The target is an IPExxxVDY family protein from a Flavobacteriales bacterium. Its site combines strands bearing nonpolar side chains with loops that carry charged and polar groups.

The target sequence is: MKKKYKIEIDEPIDFEIFGLCSHTKLYKLCWEINKELKTNFKKTKNHTTKTNSFLGFERYNHSSEDSSTSLNIISNMSKNGYLEPNNKKVNYFFLIQGGVYDKKEIMESLSKIEEVLLVFEVNLSKIKSITPFIIYD

The starting design, a minibinder of 63 residues, is: SPKNYSDAGLESLLPGLEIYERLRKEGKPPQPEYFWKDAKEEPSPEVKAAILEVHRKLERANQ

Folding the sequences together gives this model.
């Protein structure tokens, strides 16, 4: 029998990352996103990574009681460093975990927001790892 | 049909956006054509539209 406990975390099956370029502070950006996408992003516990809990990244979360979809927006910048140093020009990441969504519709809605200069889908095959983006709530 | 937003098309604007914004903060805002005036290939209409939209948003923020 080859049943073993898995020691390492597998990549999520339903996981998408959008990069957002915006010079607006996250609280104001989330207020605009809530208006445009009809979401309820609220400030929550900062995002940390397993390898360095000193790097806390500001985070807002939207979830609904009837949905397996979890939406998070996290800052790429913290007091002492970047979540993704290879993309320092990206200010925020919009994270989609689970559920069914229309990728193009989300990007079009985000692009309508005056405070969003650019939105693009992050190519997961070109980043070193998605592990820093995983939210362990 | 029109080409959808592609990761390569829009993500490729990041280096130009950084230069554009730096020049703008120094009081030397480039025109939108700055992104492609010396390029071997003219960008797609979708990429051009994105550049023009960035320019419009930044100009409005200064009013």

At the start, binder helix 1 lies against C21, H23, K89, L118 and F120 of the target, while helix 3 meets the target's stretch from S111 to L117. All structures here are modelled, so every effect on binding is a prediction rather than a measurement. Each variant carries replacements in the binder and is compared with the template, the best design so far.

Variant 1 combines L10R and L14F. Both leucines rest against target F120, and L14 also reaches target K89. The variant ranks lower than the start. It cannot be placed reliably on the target, so its contacts are unknown. A charge beside F120 or extra bulk at position 14 could be responsible.

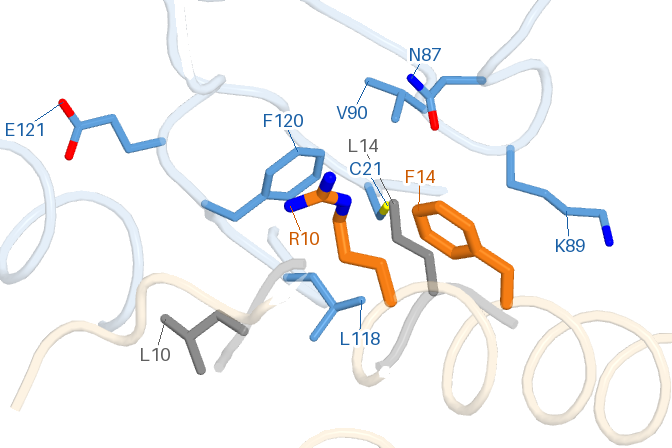
L10R and L14F near target K89, L118 and F120, with old side chains in gray, new ones in orange and target residues in blue. Throughout, dashed lines are the polar contacts of just the one model drawn; the text counts only contacts that most of the models share.

Variant 2 makes the single replacement K57I. This helix 3 lysine hydrogen-bonds to the target backbone at S111, I113 and V116 and lies along target E114 and L117. The change is predicted to diminish binding. No dependable bound structure emerges, but an isoleucine side chain cannot donate hydrogen bonds, so the likely cost is the loss of a polar anchor.

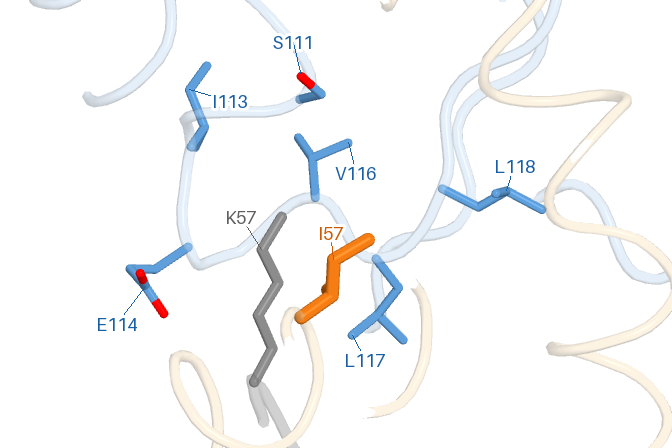
K57I, laid onto the template's pose, beside target S111, I113, E114 and V116.

Variant 3 carries L10F, L14Q and E18D in helix 1, where the leucines contact target F120, and L14 and E18 contact target K89. Together these are expected to hurt. The binder's placement is uncertain, though a polar glutamine and a shorter acid plausibly fit this surface less well.

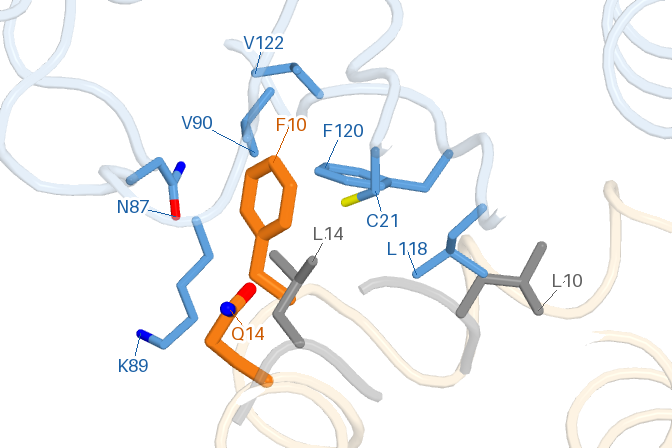
L10F and L14Q, laid onto the template's pose, near target K89, V90 and F120.

Variant 4 introduces K3F in the N-terminal loop, P15N in helix 1 and A61L in helix 3. None of the old residues touches the target consistently. This variant ranks far higher and becomes the template. F3 nestles against target M107, E108, S111 and V119, and its backbone hydrogen-bonds to that of target E121. N15 hydrogen-bonds to target K89, and L61 meets target E114. Binder Y5 gains contact with target F120 as L14 loses it, and binder L17 reaches target L117. The ring probably secures the loop, and removing proline may steady the helix, but the gain belongs to the three replacements jointly.

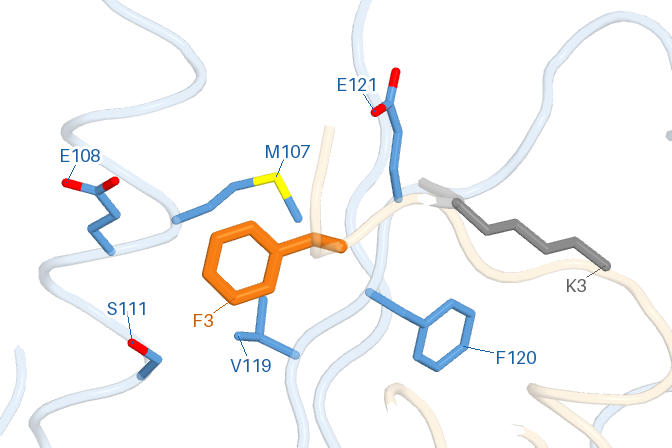
K3F, with the old binder laid onto the new pose, among target M107, E108, S111, V119 and E121.

Variant 5 changes only L17I, at a helix 1 position touching target C21 and L117. It is superior by the score and is carried forward. Isoleucine keeps both partners, while binder Y5 gains target L118 and binder L61 leaves target E114. Branching nearer the backbone may give a snugger fit, although the contacts do not show why.

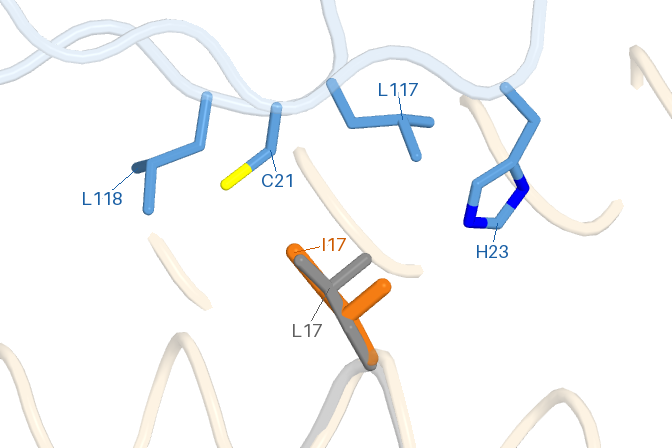
L17I beside target C21, H23, L117 and L118.

Variant 6 pairs F3K with R60E. F3 occupies the patch around target M107, and R60 in helix 3 forms a salt bridge with target E114. The pair is expected to hurt binding. K3 keeps the backbone hydrogen bond and target M107 and V119, but gives up E108 and S111, while E60 only grazes E114. Binder S1 also loses a hydrogen bond to target E121. Reduced coverage and an acid facing another acid may both contribute.

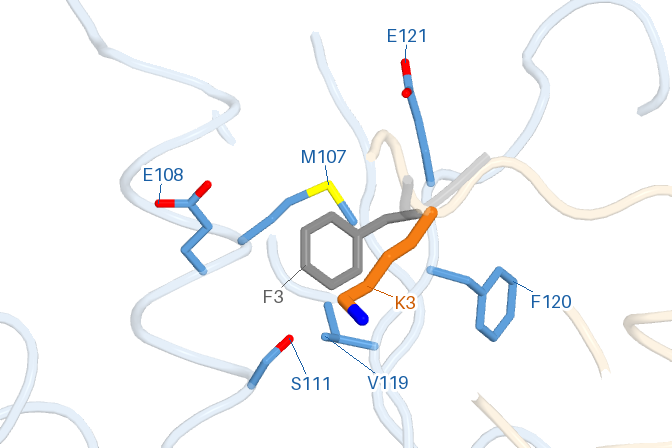
F3K near target M107, E108, S111 and V119.

Variant 7 reverses two charges with D7K and R60E. In the template, D7 of helix 1 forms a salt bridge with target K126, as R60 does with target E114. The result is far inferior by the score. Neither new residue holds a contact, and the binder shifts, separating its S1, L14 and I17 from target E121, V90 and C21, respectively. The two bridges probably help to position the helices, and like charges would oppose that arrangement.

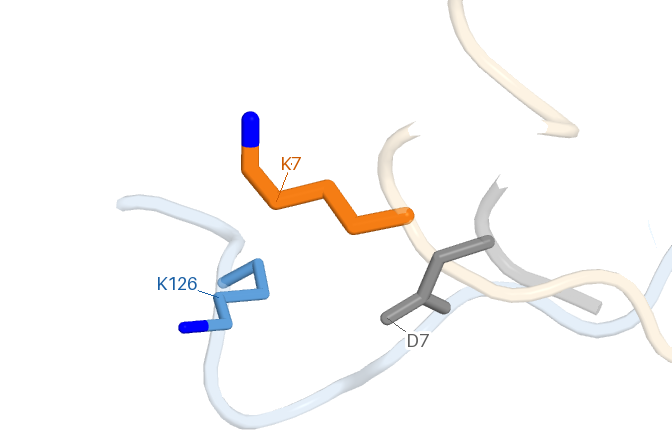
D7K and target K126, with the old binder laid onto the new pose.

Variant 8 contains N4K and N15W. Loop residue N4 brushes target E121, and N15 hydrogen-bonds to target K89. The ranking is essentially unchanged, so the template stays. K4 lies against E121, whereas W15 makes only marginal contact with K89. Binder I17 gains target L118, and binder S1 loses its bond to E121. Gains and losses may cancel, or these contacts may matter little.

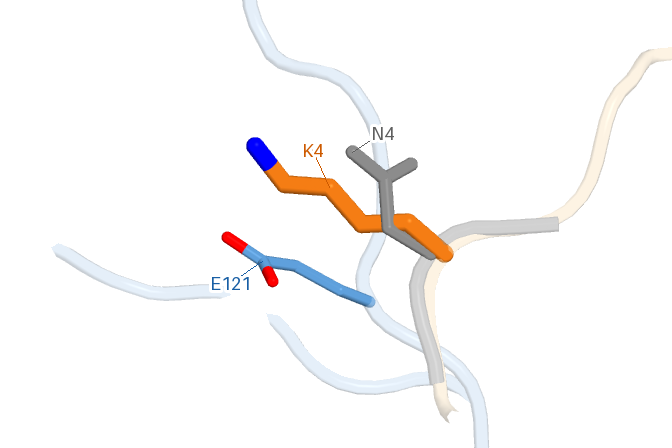
N4K beside target E121.

Variant 9 combines S12I and R56A. S12 in helix 1 has no regular partner on the target, while R56 in helix 3 forms a salt bridge with target E114. The combination is predicted to boost binding and becomes the template. Neither new side chain engages the target, but binder I17 adds target L118 and binder L61 regains E114. The contacts offer no direct explanation. The lost bridge may be dispensable because binder R60 pairs with the same glutamate.

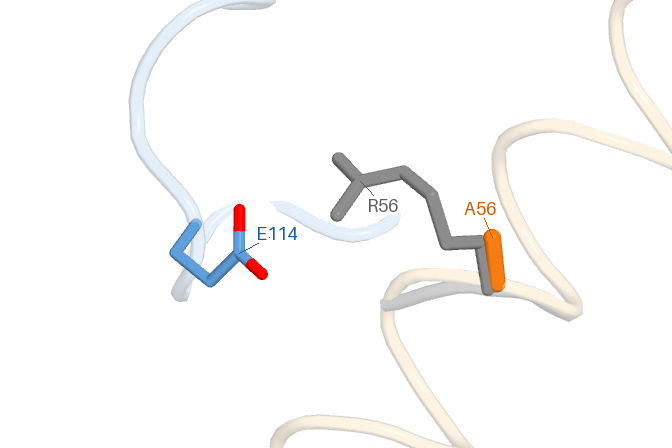
R56A beside target E114.

Variant 10 makes Y5L and L14R. The loop tyrosine covers target L118 and F120, and the leucine touches target K89 and V90. This design ranks far lower. L5 loses steady contact, and binder F3 loses its backbone hydrogen bond along with target S111 and V119. R14 reaches target C21, K89 and F120, and new contacts appear elsewhere, including a salt bridge from binder E11 to K89. These apparently cannot offset a loosened loop, a positive charge beside a lysine, or both.

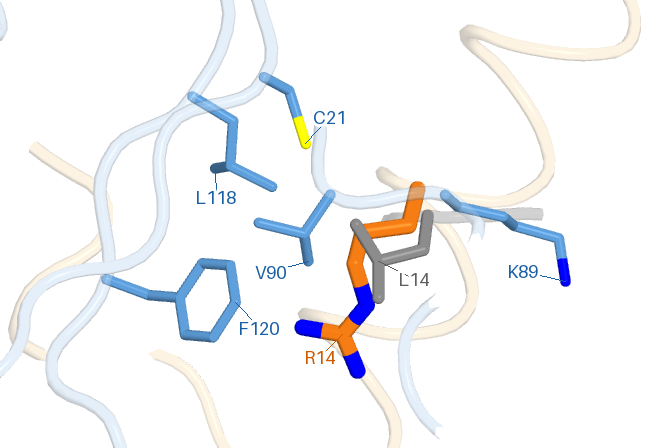
L14R among target C21, K89, V90 and F120.

Variant 11 brings together N4I, E18V and R60K. N4 skims target E121, while E18 and R60 form salt bridges with target K89 and E114. Predicted binding stays about level, and the template is retained. I4 rests on E121, V18 touches K89 without a charge pair, and K60 preserves the bridge to E114. Binder I17 loses target L118. The bridge at position 18 thus seems expendable, at least in this combination.

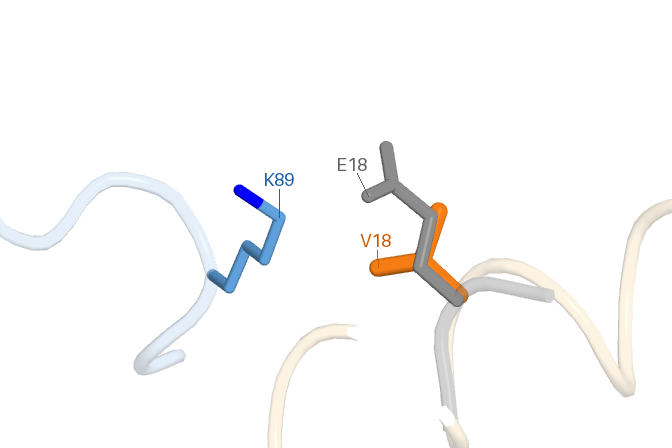
E18V beside target K89.

Variant 12 replaces two leucines through L13K and L61S. L13 in helix 1 sits against target L118, and L61 against target E114 and E115. The changes are expected to hurt severely. K13 still reaches L118, but S61 has no lasting contact, and the distant binder F3 loses its backbone hydrogen bond and target M107 and E108. A charge on a nonpolar strand and lost packing in helix 3 may together unsettle the wider interface.

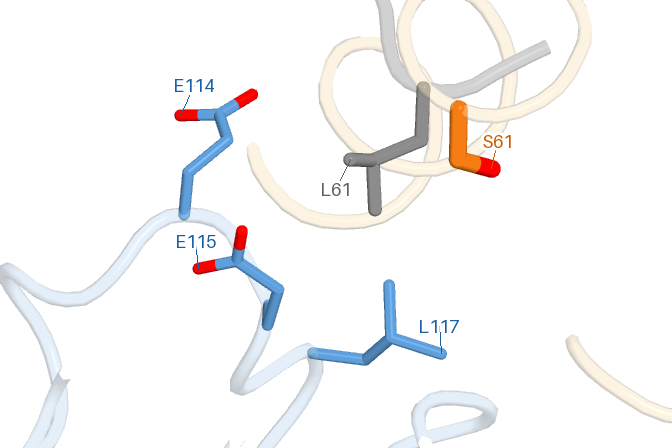
L61S near target E114, E115 and L117.

Variant 13 carries L58I and L61I in helix 3. L58 contacts target L117, and L61 contacts target E114 and E115. By the score, it is inferior to the template. I58 retains L117, but I61 only skirts E114 and L117. Binder I17 and V54 lose target L117 and L118, respectively. Isoleucine's branching may suit this helix poorly, even though the same exchange is favored at position 17.

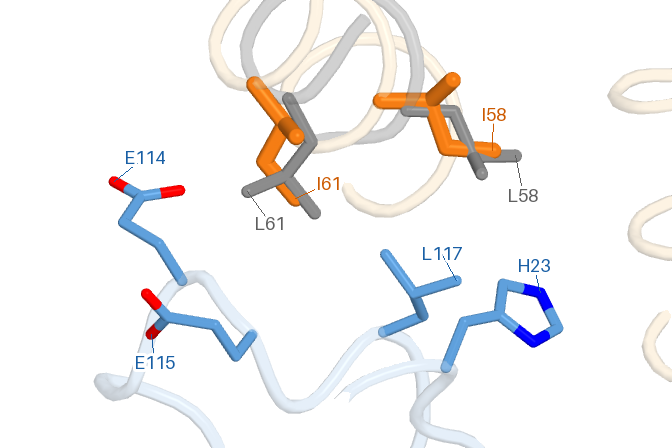
L58I and L61I near target H23, E114, E115 and L117.

Variant 14 joins F3S to K57E. F3 spans the patch around target M107, and K57 hydrogen-bonds to the target backbone. The pair is predicted to diminish binding sharply. S3 retains only M107. E57 still lies along target E114 and L117, but it loses the hydrogen bonds and brings its negative charge close to E114. Binder V54 and L61 also lose target L118 and E115, respectively. Most likely, two anchors are weakened at once.

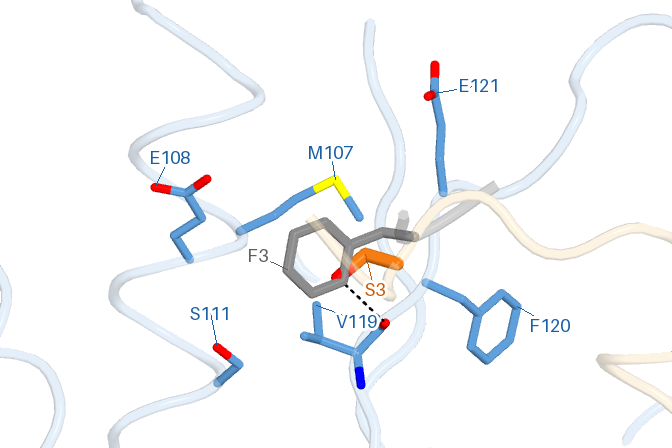
F3S near target M107, E108, S111, V119 and E121.

Variant 15 places one replacement in each helix: R22K, W36Y and L52A. None of the original residues is in regular contact with the target. The variant ranks lower. The new residues also stay off the interface, and binder V54 loses target L118. The contacts explain little here, though smaller side chains might weaken the binder's own fold.

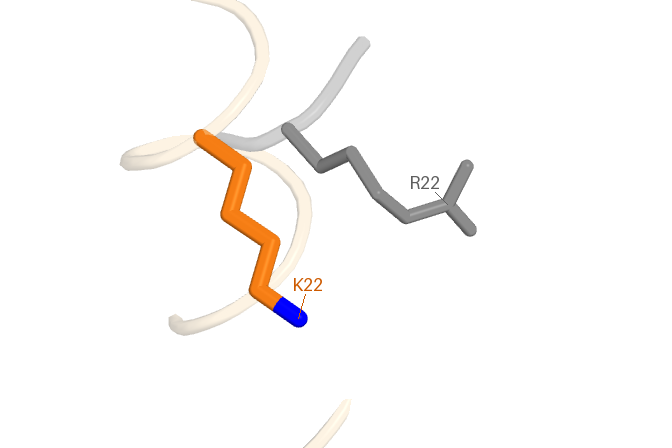
R22K, with no target residue close enough to be drawn.

Variant 16 combines F3K, Y5F and R60K. F3 covers the target's M107 patch, Y5 lies over target L118 and F120, and R60 pairs with target E114. Binding is predicted to diminish. F5 keeps both of tyrosine's partners, but K3 again lacks target E108 and S111, K60 scarcely reaches E114, and binder I17 loses L118. The missing ring at position 3 is a plausible cause, consistent with variants 6 and 14, although none of them isolates it.

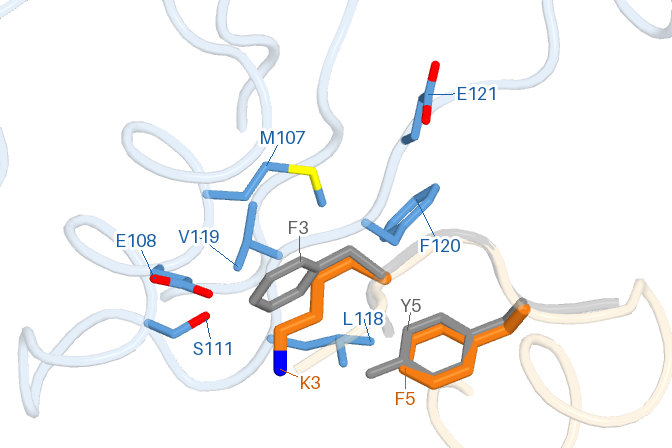
F3K and Y5F near target M107, L118, V119 and F120.

Variant 17 makes I19T alone, at a helix 1 position with no persistent target contact. It is expected neither to help nor to hurt, and the template stands. Threonine likewise stays clear of the target, which probably explains the tolerance.

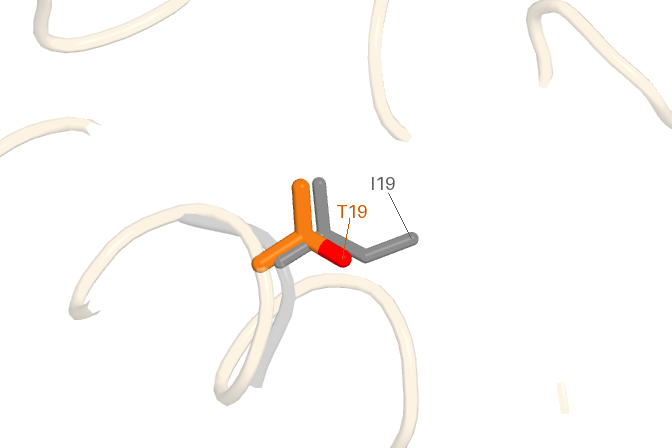
I19T, with no target residue near enough to be shown.

The best design overall is variant 9, which ranks far higher than the start and carries K3F, S12I, P15N, L17I, R56A and A61L. Its interface is predicted with confidence.

Its sequence is: SPFNYSDAGLEILLNGIEIYERLRKEGKPPQPEYFWKDAKEEPSPEVKAAILEVHAKLERLNQ

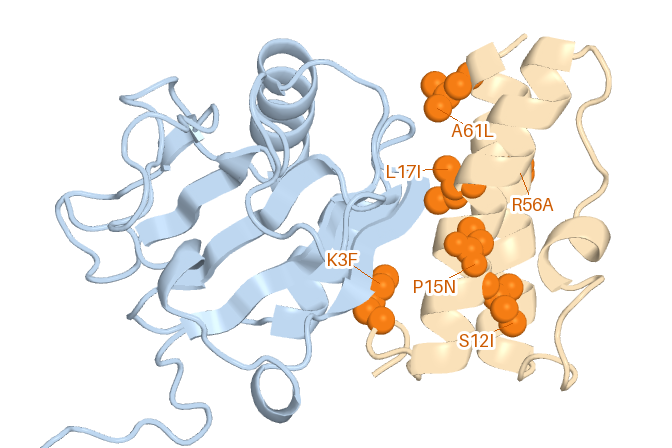
The final complex, with the target in pale blue, the binder in pale orange and side chains that differ from the start as orange spheres.

The predictions favor a binder that covers this target's nonpolar strands and fastens the edges with polar contacts. In the binder's N-terminal loop, they favor aromatic rings, with F3 against target M107, E108, S111 and V119, and Y5 over target L118 and F120. In helix 1, nonpolar L10, L13, L14 and I17 continue the cover toward target V90 and C21, with isoleucine preferred to leucine at 17. In helix 3, the preference is for lysine at 57 to hydrogen-bond to the target backbone, and for leucines at 58 and 61 against target L117, E114 and E115. An acid at binder position 7 and a base at 60 complement target K126 and E114.

Binder positions 4, 15, 18 and 19 appear tolerant of the replacements that leave the ranking level, and position 56 needs no arginine. The predictions argue against removing K57 and, on the evidence of combined replacements, against losing the loop's rings, reversing the charges at 7 and 60, or putting charges on the nonpolar face of helix 1. They also suggest caution in trimming large side chains away from the interface.